# Substitutions in a nanobody against a molybdopterin synthase subunit

The target is the bacterial molybdopterin synthase sulfur carrier subunit.

Target sequence: MNAIVIIPSPLRNLTNGERKVNIDFEGTSSSVKNIIIILDKLYPGTLSKVLDEDNQLHKYVNIFLDGEDIRYLDGVNTKVSDNDELSIVPAVAGGSTGCSLANR

Starting nanobody, numbered sequentially rather than by an antibody scheme: EVKLVESGGGLVQPGGSLRLSCAASGFTFSSAAMGWYRQTPGKQRDLVADILVDGETNTGDSVKGRFTISRDNTKNTVYLQMNSLKPEDTAVYYCARGLRVNKRREYYWGQGTQVTVSS

This is the structural model for those sequences.
């Protein structure tokens, strides 16, 4: 199974300039947390920029899974399936990022 | 199996208060976003308030300043404190959680609790 992680510009120094990183995982699904752990094994230092000490999403980071903000789902426990695109996005002070209430 | 059970609805006079509760089971409550929606007959369900995984909240414009969402992760319960109630707040109130179905956000709903604001 494979997911693509989109790396924001501020973190690309940790991924040798790569904007897109392919993450292979076992089984039929994984979690956002596990995808970030695998990313850190490939590019050490990325985990601490994305997750805090309690393995929760870092305050200055948002994550979107195929355009859906995981904070409206199960956070870092949100299920990741084959061909999912996981976007790591810097949080901007004073505003919410991109999540739509269009699901109402 | 996911279960959401709302309680605390009832009849209240204008200006009164109610506290709704939603007991949740069948998923990891502490890491899930939760919300309250309301519906009047013949209309779609409208967002009243939600509380995100990180504790951030969104509140509908018509109830801002009067309604407050909160959660207790030790009791797997989300609350809606409703103050300064108006007849316009009369509706069925639904507890909801977001989930991902076919790469899209969908909602799982409780059965609802009736709130009636009338003299």

None of these binders has been made or assayed; all structures and binding effects are predictions.

## Aspartate 54 to asparagine

Aspartate 54 to asparagine leaves predicted binding about level with the starting design, which remains the parent. In CDR2, Asp54 forms a salt bridge with target Arg71, whereas neutral Asn54 only grazes it. This charge pair appears dispensable.

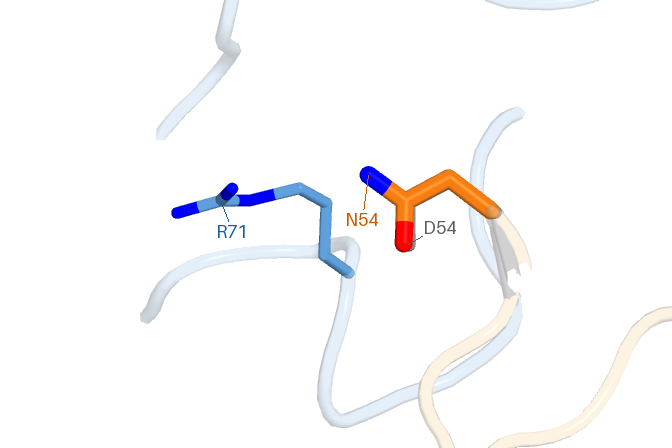
Aspartate 54 to asparagine beside target Arg71, with the old side chain gray, the new one orange and target residues blue. Only one of the repeated predictions is pictured each time, with dashes for its possible hydrogen bonds; only those that persist from model to model count as bonds in the text.

## Aspartate 50 to methionine

Aspartate 50 to methionine neither helps nor hurts modelled binding. Asp50 in CDR2 scarcely reaches target Tyr72, while Met50 rests against it. The added nonpolar contact brings no evident benefit, and the parent stays.

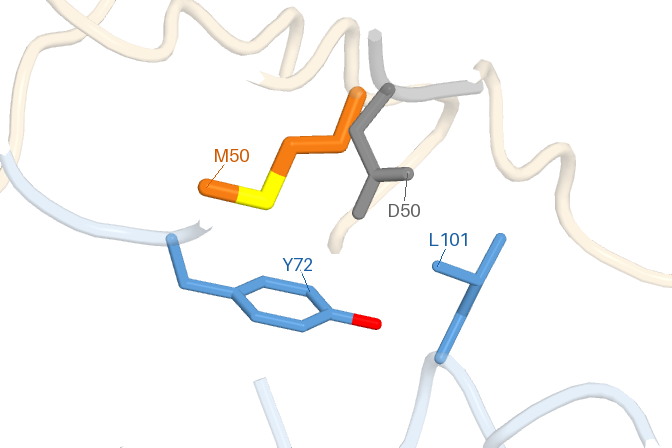
Aspartate 50 to methionine, with target Tyr72 and Leu101.

## Arginine 97 to serine, glycine 98 to tyrosine

With arginine 97 to serine and glycine 98 to tyrosine in CDR3, the predicted hold loosens sharply. The candidate has no reliable pose and is dropped. Serine cannot reproduce the salt bridge from Arg97 to target Asp74, and tyrosine may crowd target Tyr72 and Leu73. Either could be responsible.

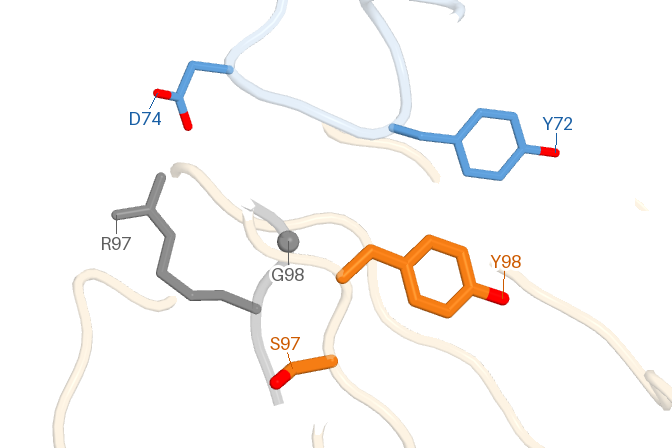
Arginine 97 to serine and glycine 98 to tyrosine, with target Tyr72 and Asp74.

## Arginine 105 to lysine

The computed effect of arginine 105 to lysine on target engagement is negligible. In CDR3, Arg105 makes a salt bridge to target Glu68 and lies against target Tyr72 and Leu73. Lysine retains only packing against Glu68 and Leu73, which seems sufficient. The parent keeps arginine.

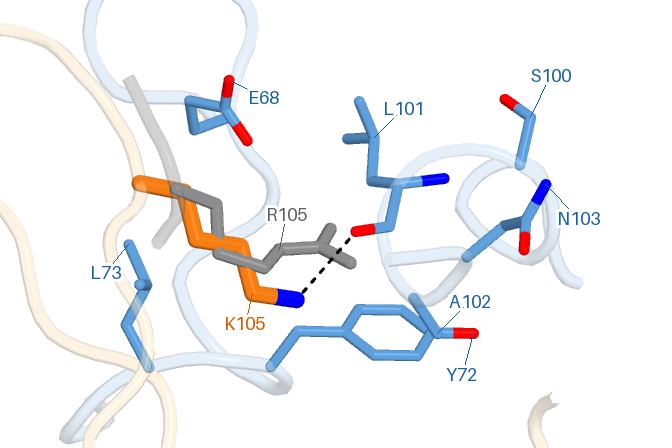
Arginine 105 to lysine, near target Glu68, Tyr72 and Leu73.

## Lysine 103 to asparagine

With lysine 103 to asparagine in place, the nanobody is expected to bind far worse. Lys103 in CDR3 pairs with target Asp66 and Asp84, and the candidate cannot be placed confidently. A short, neutral amide probably cannot satisfy this acidic patch, so lysine stays.

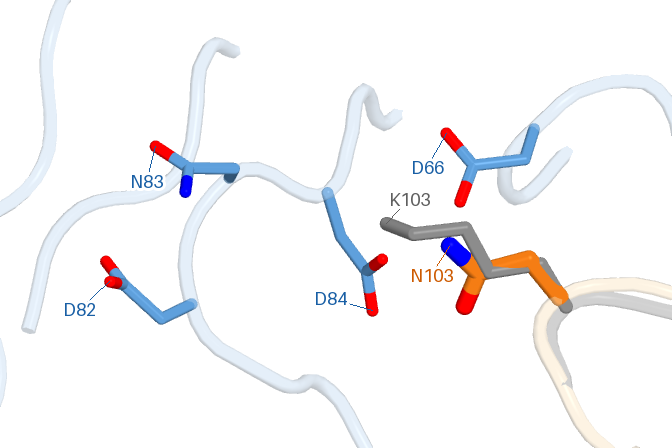
Lysine 103 to asparagine, with target Asp66, Asp82, Asn83 and Asp84.

## Serine 31 to aspartate, alanine 33 to lysine, arginine 105 to lysine

Predicted binding deteriorates severely under these three substitutions, and the candidate, lacking a dependable pose, is dropped. In the parent's CDR1, Ser31 hydrogen-bonds to target Asn77, while Ala33 sits against target Tyr72 and shares a backbone hydrogen bond with target Leu73. Lys105 is tolerated alone, so suspicion falls on CDR1, where lysine may not fit alanine's space.

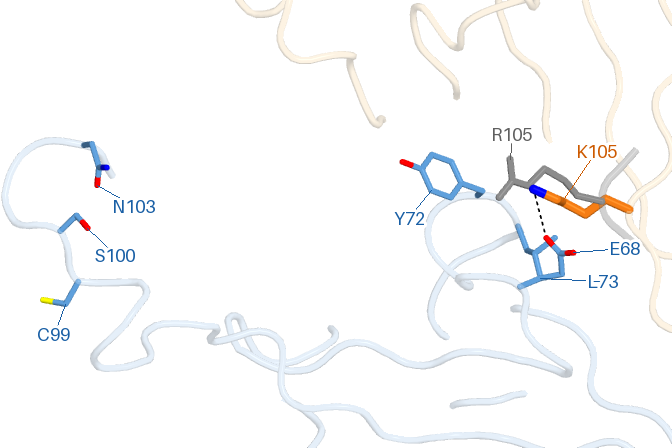
Arginine 105 to lysine in this candidate, near target Glu68, Tyr72 and Leu73.

## Glycine 98 to proline

Glycine 98 to proline helps modelled binding, and this candidate becomes the parent. Like glycine, Pro98 only skims target Tyr72 and Leu73. Elsewhere, framework Leu47 gains packing against target Arg104, and binder Arg105 loses its packing against target Leu73. Proline restricts backbone motion, so it may hold CDR3 in a suitable shape.

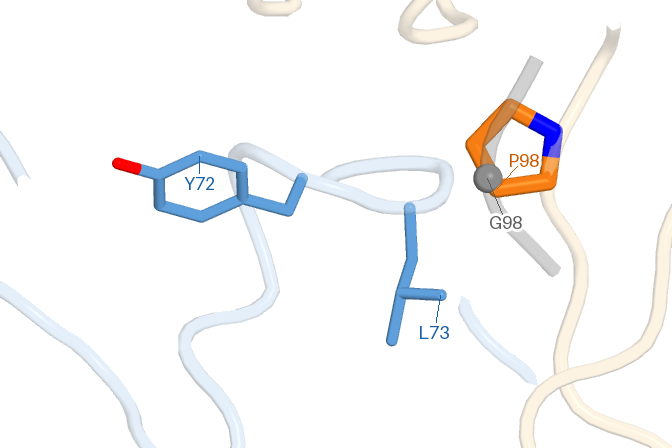
Glycine 98 to proline, with target Tyr72 and Leu73.

## Arginine 100 to aspartate

With arginine 100 to aspartate, the predicted hold weakens drastically and no trustworthy pose emerges. Arg100 in CDR3 lies along target Leu65, Leu73 and Thr78 and forms salt bridges with target Asp66 and Asp84. Aspartate lacks that reach and probably repels both carboxylates. Arginine is retained.

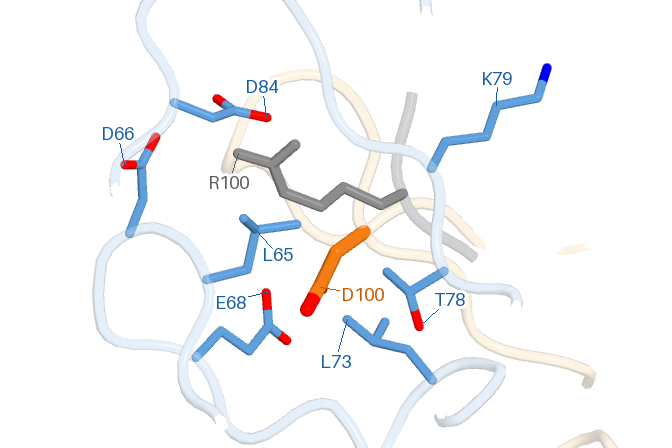
Arginine 100 to aspartate, laid onto the parent's pose, near target Leu65, Asp66, Thr78 and Asp84.

## Serine 31 to aspartate, valine 101 to glutamate

Serine 31 to aspartate with valine 101 to glutamate improves computed engagement, and both carry forward. Ser31 makes only glancing contacts in this parent, whereas Asp31 hydrogen-bonds to target Asn77. In CDR3, Val101 has no stable partner, whereas Glu101 forms a salt bridge with target Lys79. Either could supply the gain. Tolerance of Asp31 also makes Lys33 the likelier problem in the earlier triple substitution.

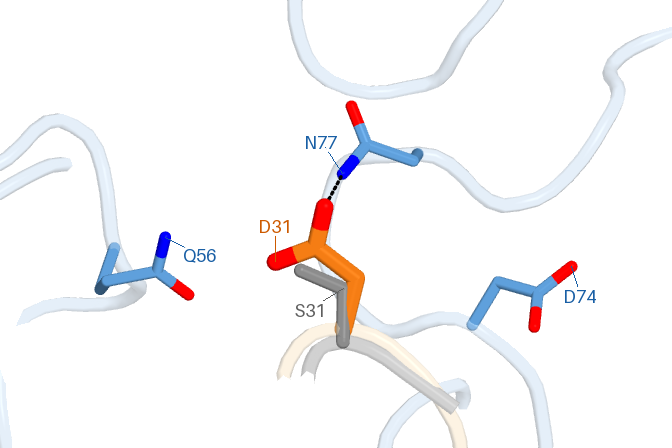
Serine 31 to aspartate, with target Gln56, Asp74 and Asn77.

## Leucine 52 to asparagine

With leucine 52 to asparagine in CDR2, the nanobody is expected to bind better and becomes the parent. Both side chains rest against target Arg71 and Tyr72. Binder Lys103 gains a hydrogen bond to the backbone of target Asn83, while binder Val53 stops packing against target Asp74. The local contacts do not explain the gain, but a large hydrophobic residue seems unnecessary here.

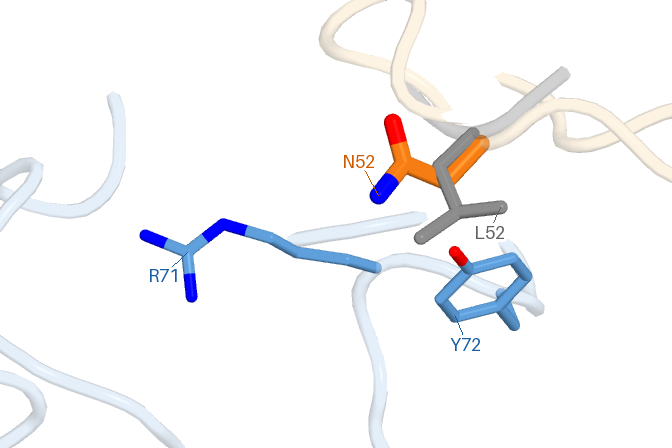
Leucine 52 to asparagine, with target Arg71 and Tyr72.

## Alanine 32 to lysine

Alanine 32 to lysine sends predicted binding far below the parent's. Ala32 in CDR1 just brushes target Leu73 and Asp74. Lys32 presses against Asp74 without forming a salt bridge, and binder Asp31 loses its hydrogen bond to target Asn77. The extra bulk may displace the loop despite the complementary charge, and alanine stays.

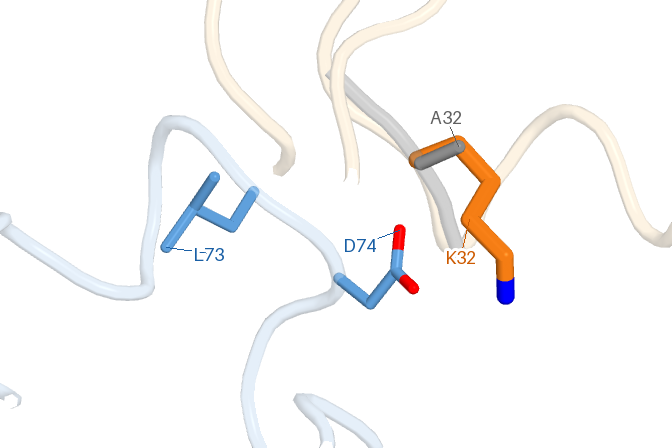
Alanine 32 to lysine, with target Leu73 and Asp74.

## Aspartate 31 to glutamate, asparagine 52 to isoleucine, proline 98 to glutamine

Together these substitutions hurt modelled binding badly, and none is kept. Glu31 preserves the hydrogen bond to target Asn77, Ile52 still meets target Arg71 and Tyr72, and Gln98 adds a hydrogen bond to that tyrosine's backbone. However, binder Asp50 loses a salt bridge to target Arg104, and binder Asn58 loses contacts with target Tyr72 and Leu101. These losses, or the missing rigidity of proline, may outweigh the new bond.

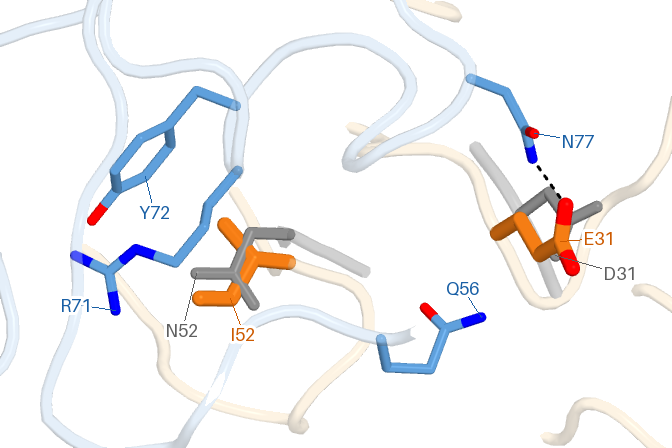
Aspartate 31 to glutamate and asparagine 52 to isoleucine, with target Gln56, Arg71, Tyr72 and Asn77.

## Threonine 28 to aspartate, aspartate 31 to asparagine, asparagine 52 to alanine

With these three substitutions, the predicted hold tightens, giving a new parent. In CDR1, Asp28 grazes target Asn77 where threonine has no lasting contact, and Asn31 gives up the hydrogen bond to that residue. Ala52 keeps the packing against target Arg71 and Tyr72, while binder Glu56 gains a salt bridge to the former and a hydrogen bond to the latter. Alanine may make room for Glu56, although its contribution is not isolated.

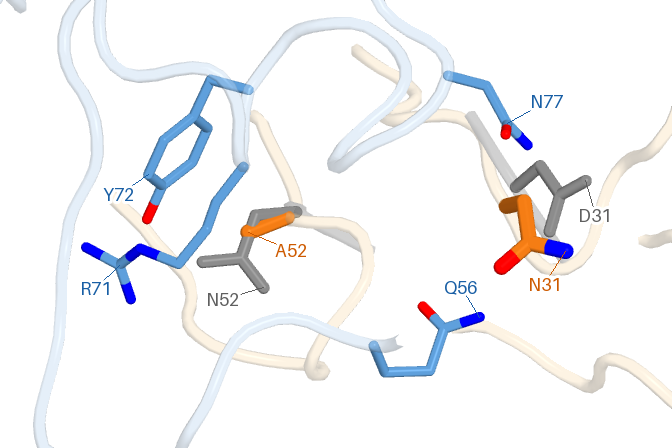
Aspartate 31 to asparagine and asparagine 52 to alanine, with target Gln56, Arg71, Tyr72 and Asn77.

## Threonine 57 to leucine, leucine 99 to arginine, glutamate 101 to aspartate

The combined effect on computed engagement is a reduction, so the parent stays. Position 57 in CDR2 and position 99 in CDR3 remain marginal contacts, near target Tyr72 and Leu73 respectively, and Asp101 maintains the salt bridge to target Lys79. Binder Arg105 loses packing against target Leu73, while binder Asn58 and Lys103 gain packing. No clear cause emerges.

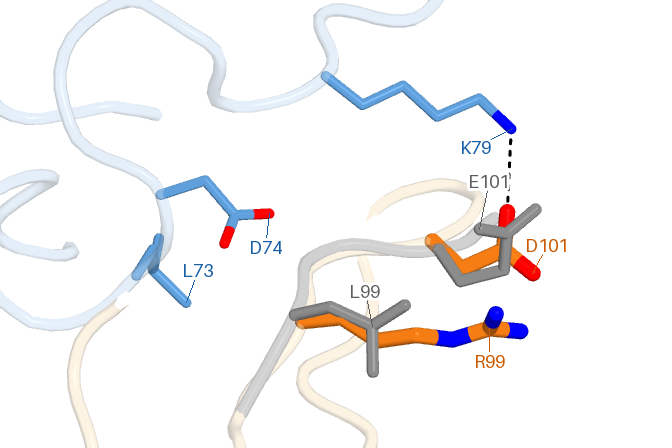
Leucine 99 to arginine and glutamate 101 to aspartate, with target Leu73, Asp74 and Lys79.

## Arginine 97 to glutamate, leucine 99 to tyrosine, arginine 105 to leucine

With these CDR3 substitutions in place, the candidate is expected to bind far worse and is set aside. Glu97 puts a negative charge beside target Asp74, replacing a salt bridge with likely repulsion. Leu105 forfeits the salt bridge to target Glu68 and a hydrogen bond to the backbone of target Tyr72. Tyr99 stays peripheral, so the lost arginines are the likelier causes.

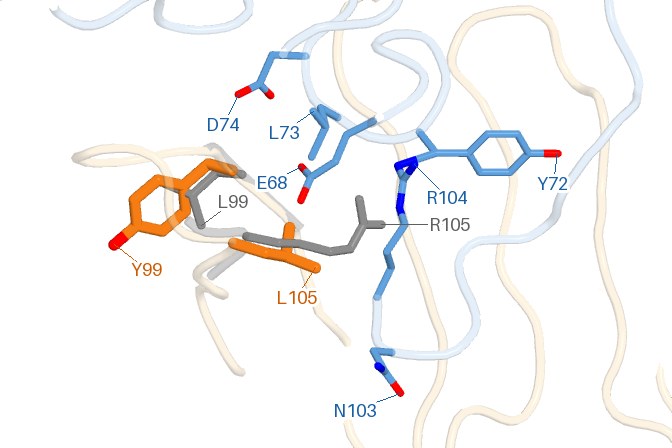
Leucine 99 to tyrosine and arginine 105 to leucine, near target Glu68, Tyr72, Leu73 and Asp74.

## Alanine 33 to phenylalanine, proline 98 to methionine

Predicted binding deteriorates steeply with this pair, and neither substitution is kept. Phe33 retains alanine's contacts with target Tyr72 and Leu73, and Met98, like proline, hardly meets the target. Nearby, binder Leu47, Asp50 and Ala52 lose packing against target Arg104, Tyr72 and Arg71, respectively. The ring may wedge the surfaces apart, or CDR3 may slacken without proline.

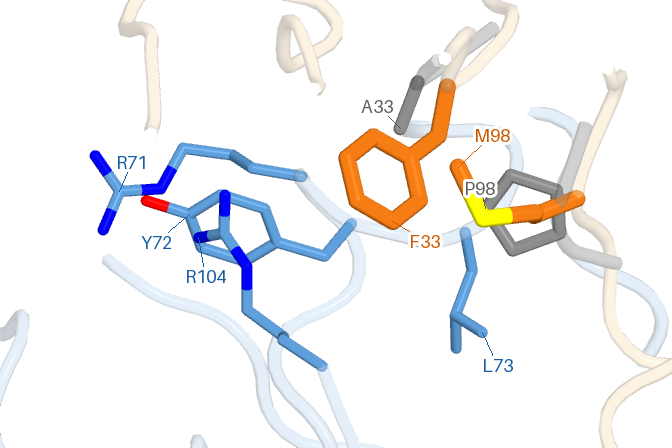
Alanine 33 to phenylalanine and proline 98 to methionine, with target Arg71, Tyr72, Leu73 and Arg104.

## Proline 98 to isoleucine, arginine 100 to histidine

These two substitutions greatly hurt modelled binding, and the parent stays. Ile98 keeps proline's light contacts. His100 hydrogen-bonds to target Asp66 but loses arginine's salt bridges to target Asp66 and Asp84, and binder Lys103 also loses its bridge to Asp84. Shorter, mostly neutral histidine probably suits this patch poorly, though removing proline may contribute.

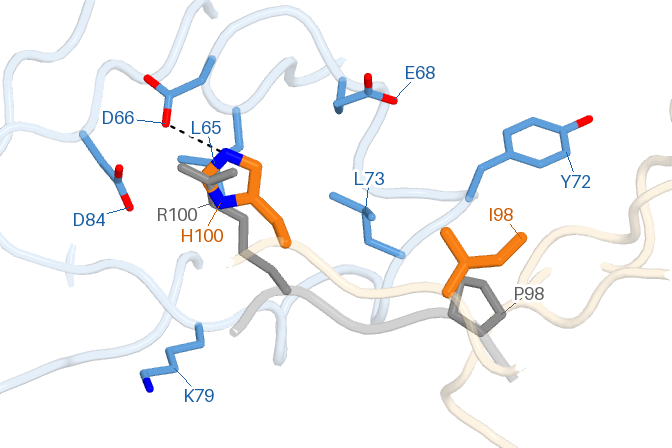
Proline 98 to isoleucine and arginine 100 to histidine, near target Leu65, Asp66, Leu73 and Asp84.

## Aspartate 28 to serine, alanine 52 to asparagine

With this pair, the predicted hold loosens, and the parent is retained. Ser28 loses the faint contact with target Asn77. Asn52 still lies against target Arg71 and Tyr72, but binder Glu56 loses its bonds to both, and binder Val53 stops packing against target Gly75. This supports, without proving, the idea that alanine leaves room for Glu56.

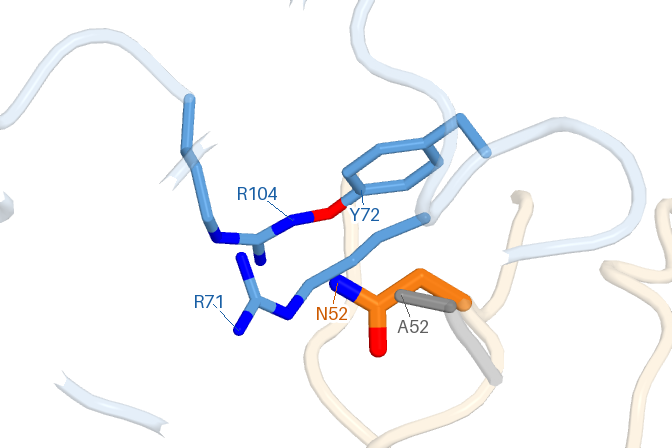
Alanine 52 to asparagine, with target Arg71, Tyr72 and Arg104.

## The resulting design

The best design carries threonine 28 to aspartate, serine 31 to asparagine, leucine 52 to alanine, glycine 98 to proline and valine 101 to glutamate. Its interface is confidently modelled, and its predicted binding is far better than the starting nanobody's.

Final sequence: EVKLVESGGGLVQPGGSLRLSCAASGFDFSNAAMGWYRQTPGKQRDLVADIAVDGETNTGDSVKGRFTISRDNTKNTVYLQMNSLKPEDTAVYYCARPLRENKRREYYWGQGTQVTVSS

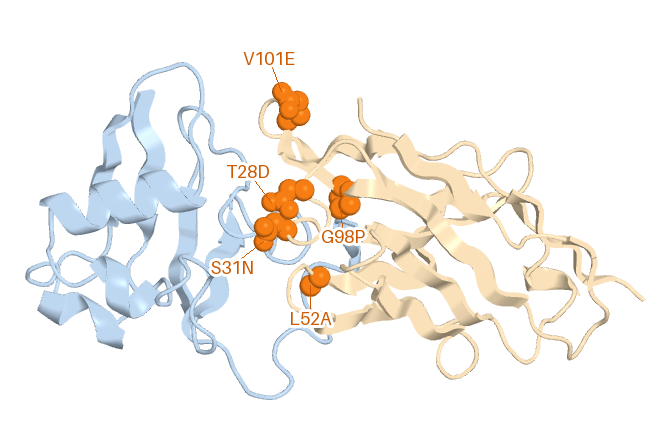
The final complex, with the target pale blue, the binder pale orange and side chains that differ from the start as orange spheres.

The predictions favor long, positive CDR3 side chains facing the target's acids: Arg100 and Lys103 at the patch formed by target Asp66 and Asp84, Arg97 at target Asp74, and arginine or lysine at 105 near target Glu68. An acid at binder position 101 can pair with target Lys79.

Around target Arg71 to Asp74, they favor compact binder residues: alanine at 32, 33 and 52, and proline at 98. Binder Ala33 and Val53 supply backbone hydrogen bonds there, and Glu56 reaches target Arg71 and Tyr72. Several of these preferences, including those at 33, 97 and 101, rest on combined substitutions.

They disfavor bulk at binder positions 32 and 33, replacing Pro98, and removing or reversing the positive charge at 97, 100 or 103.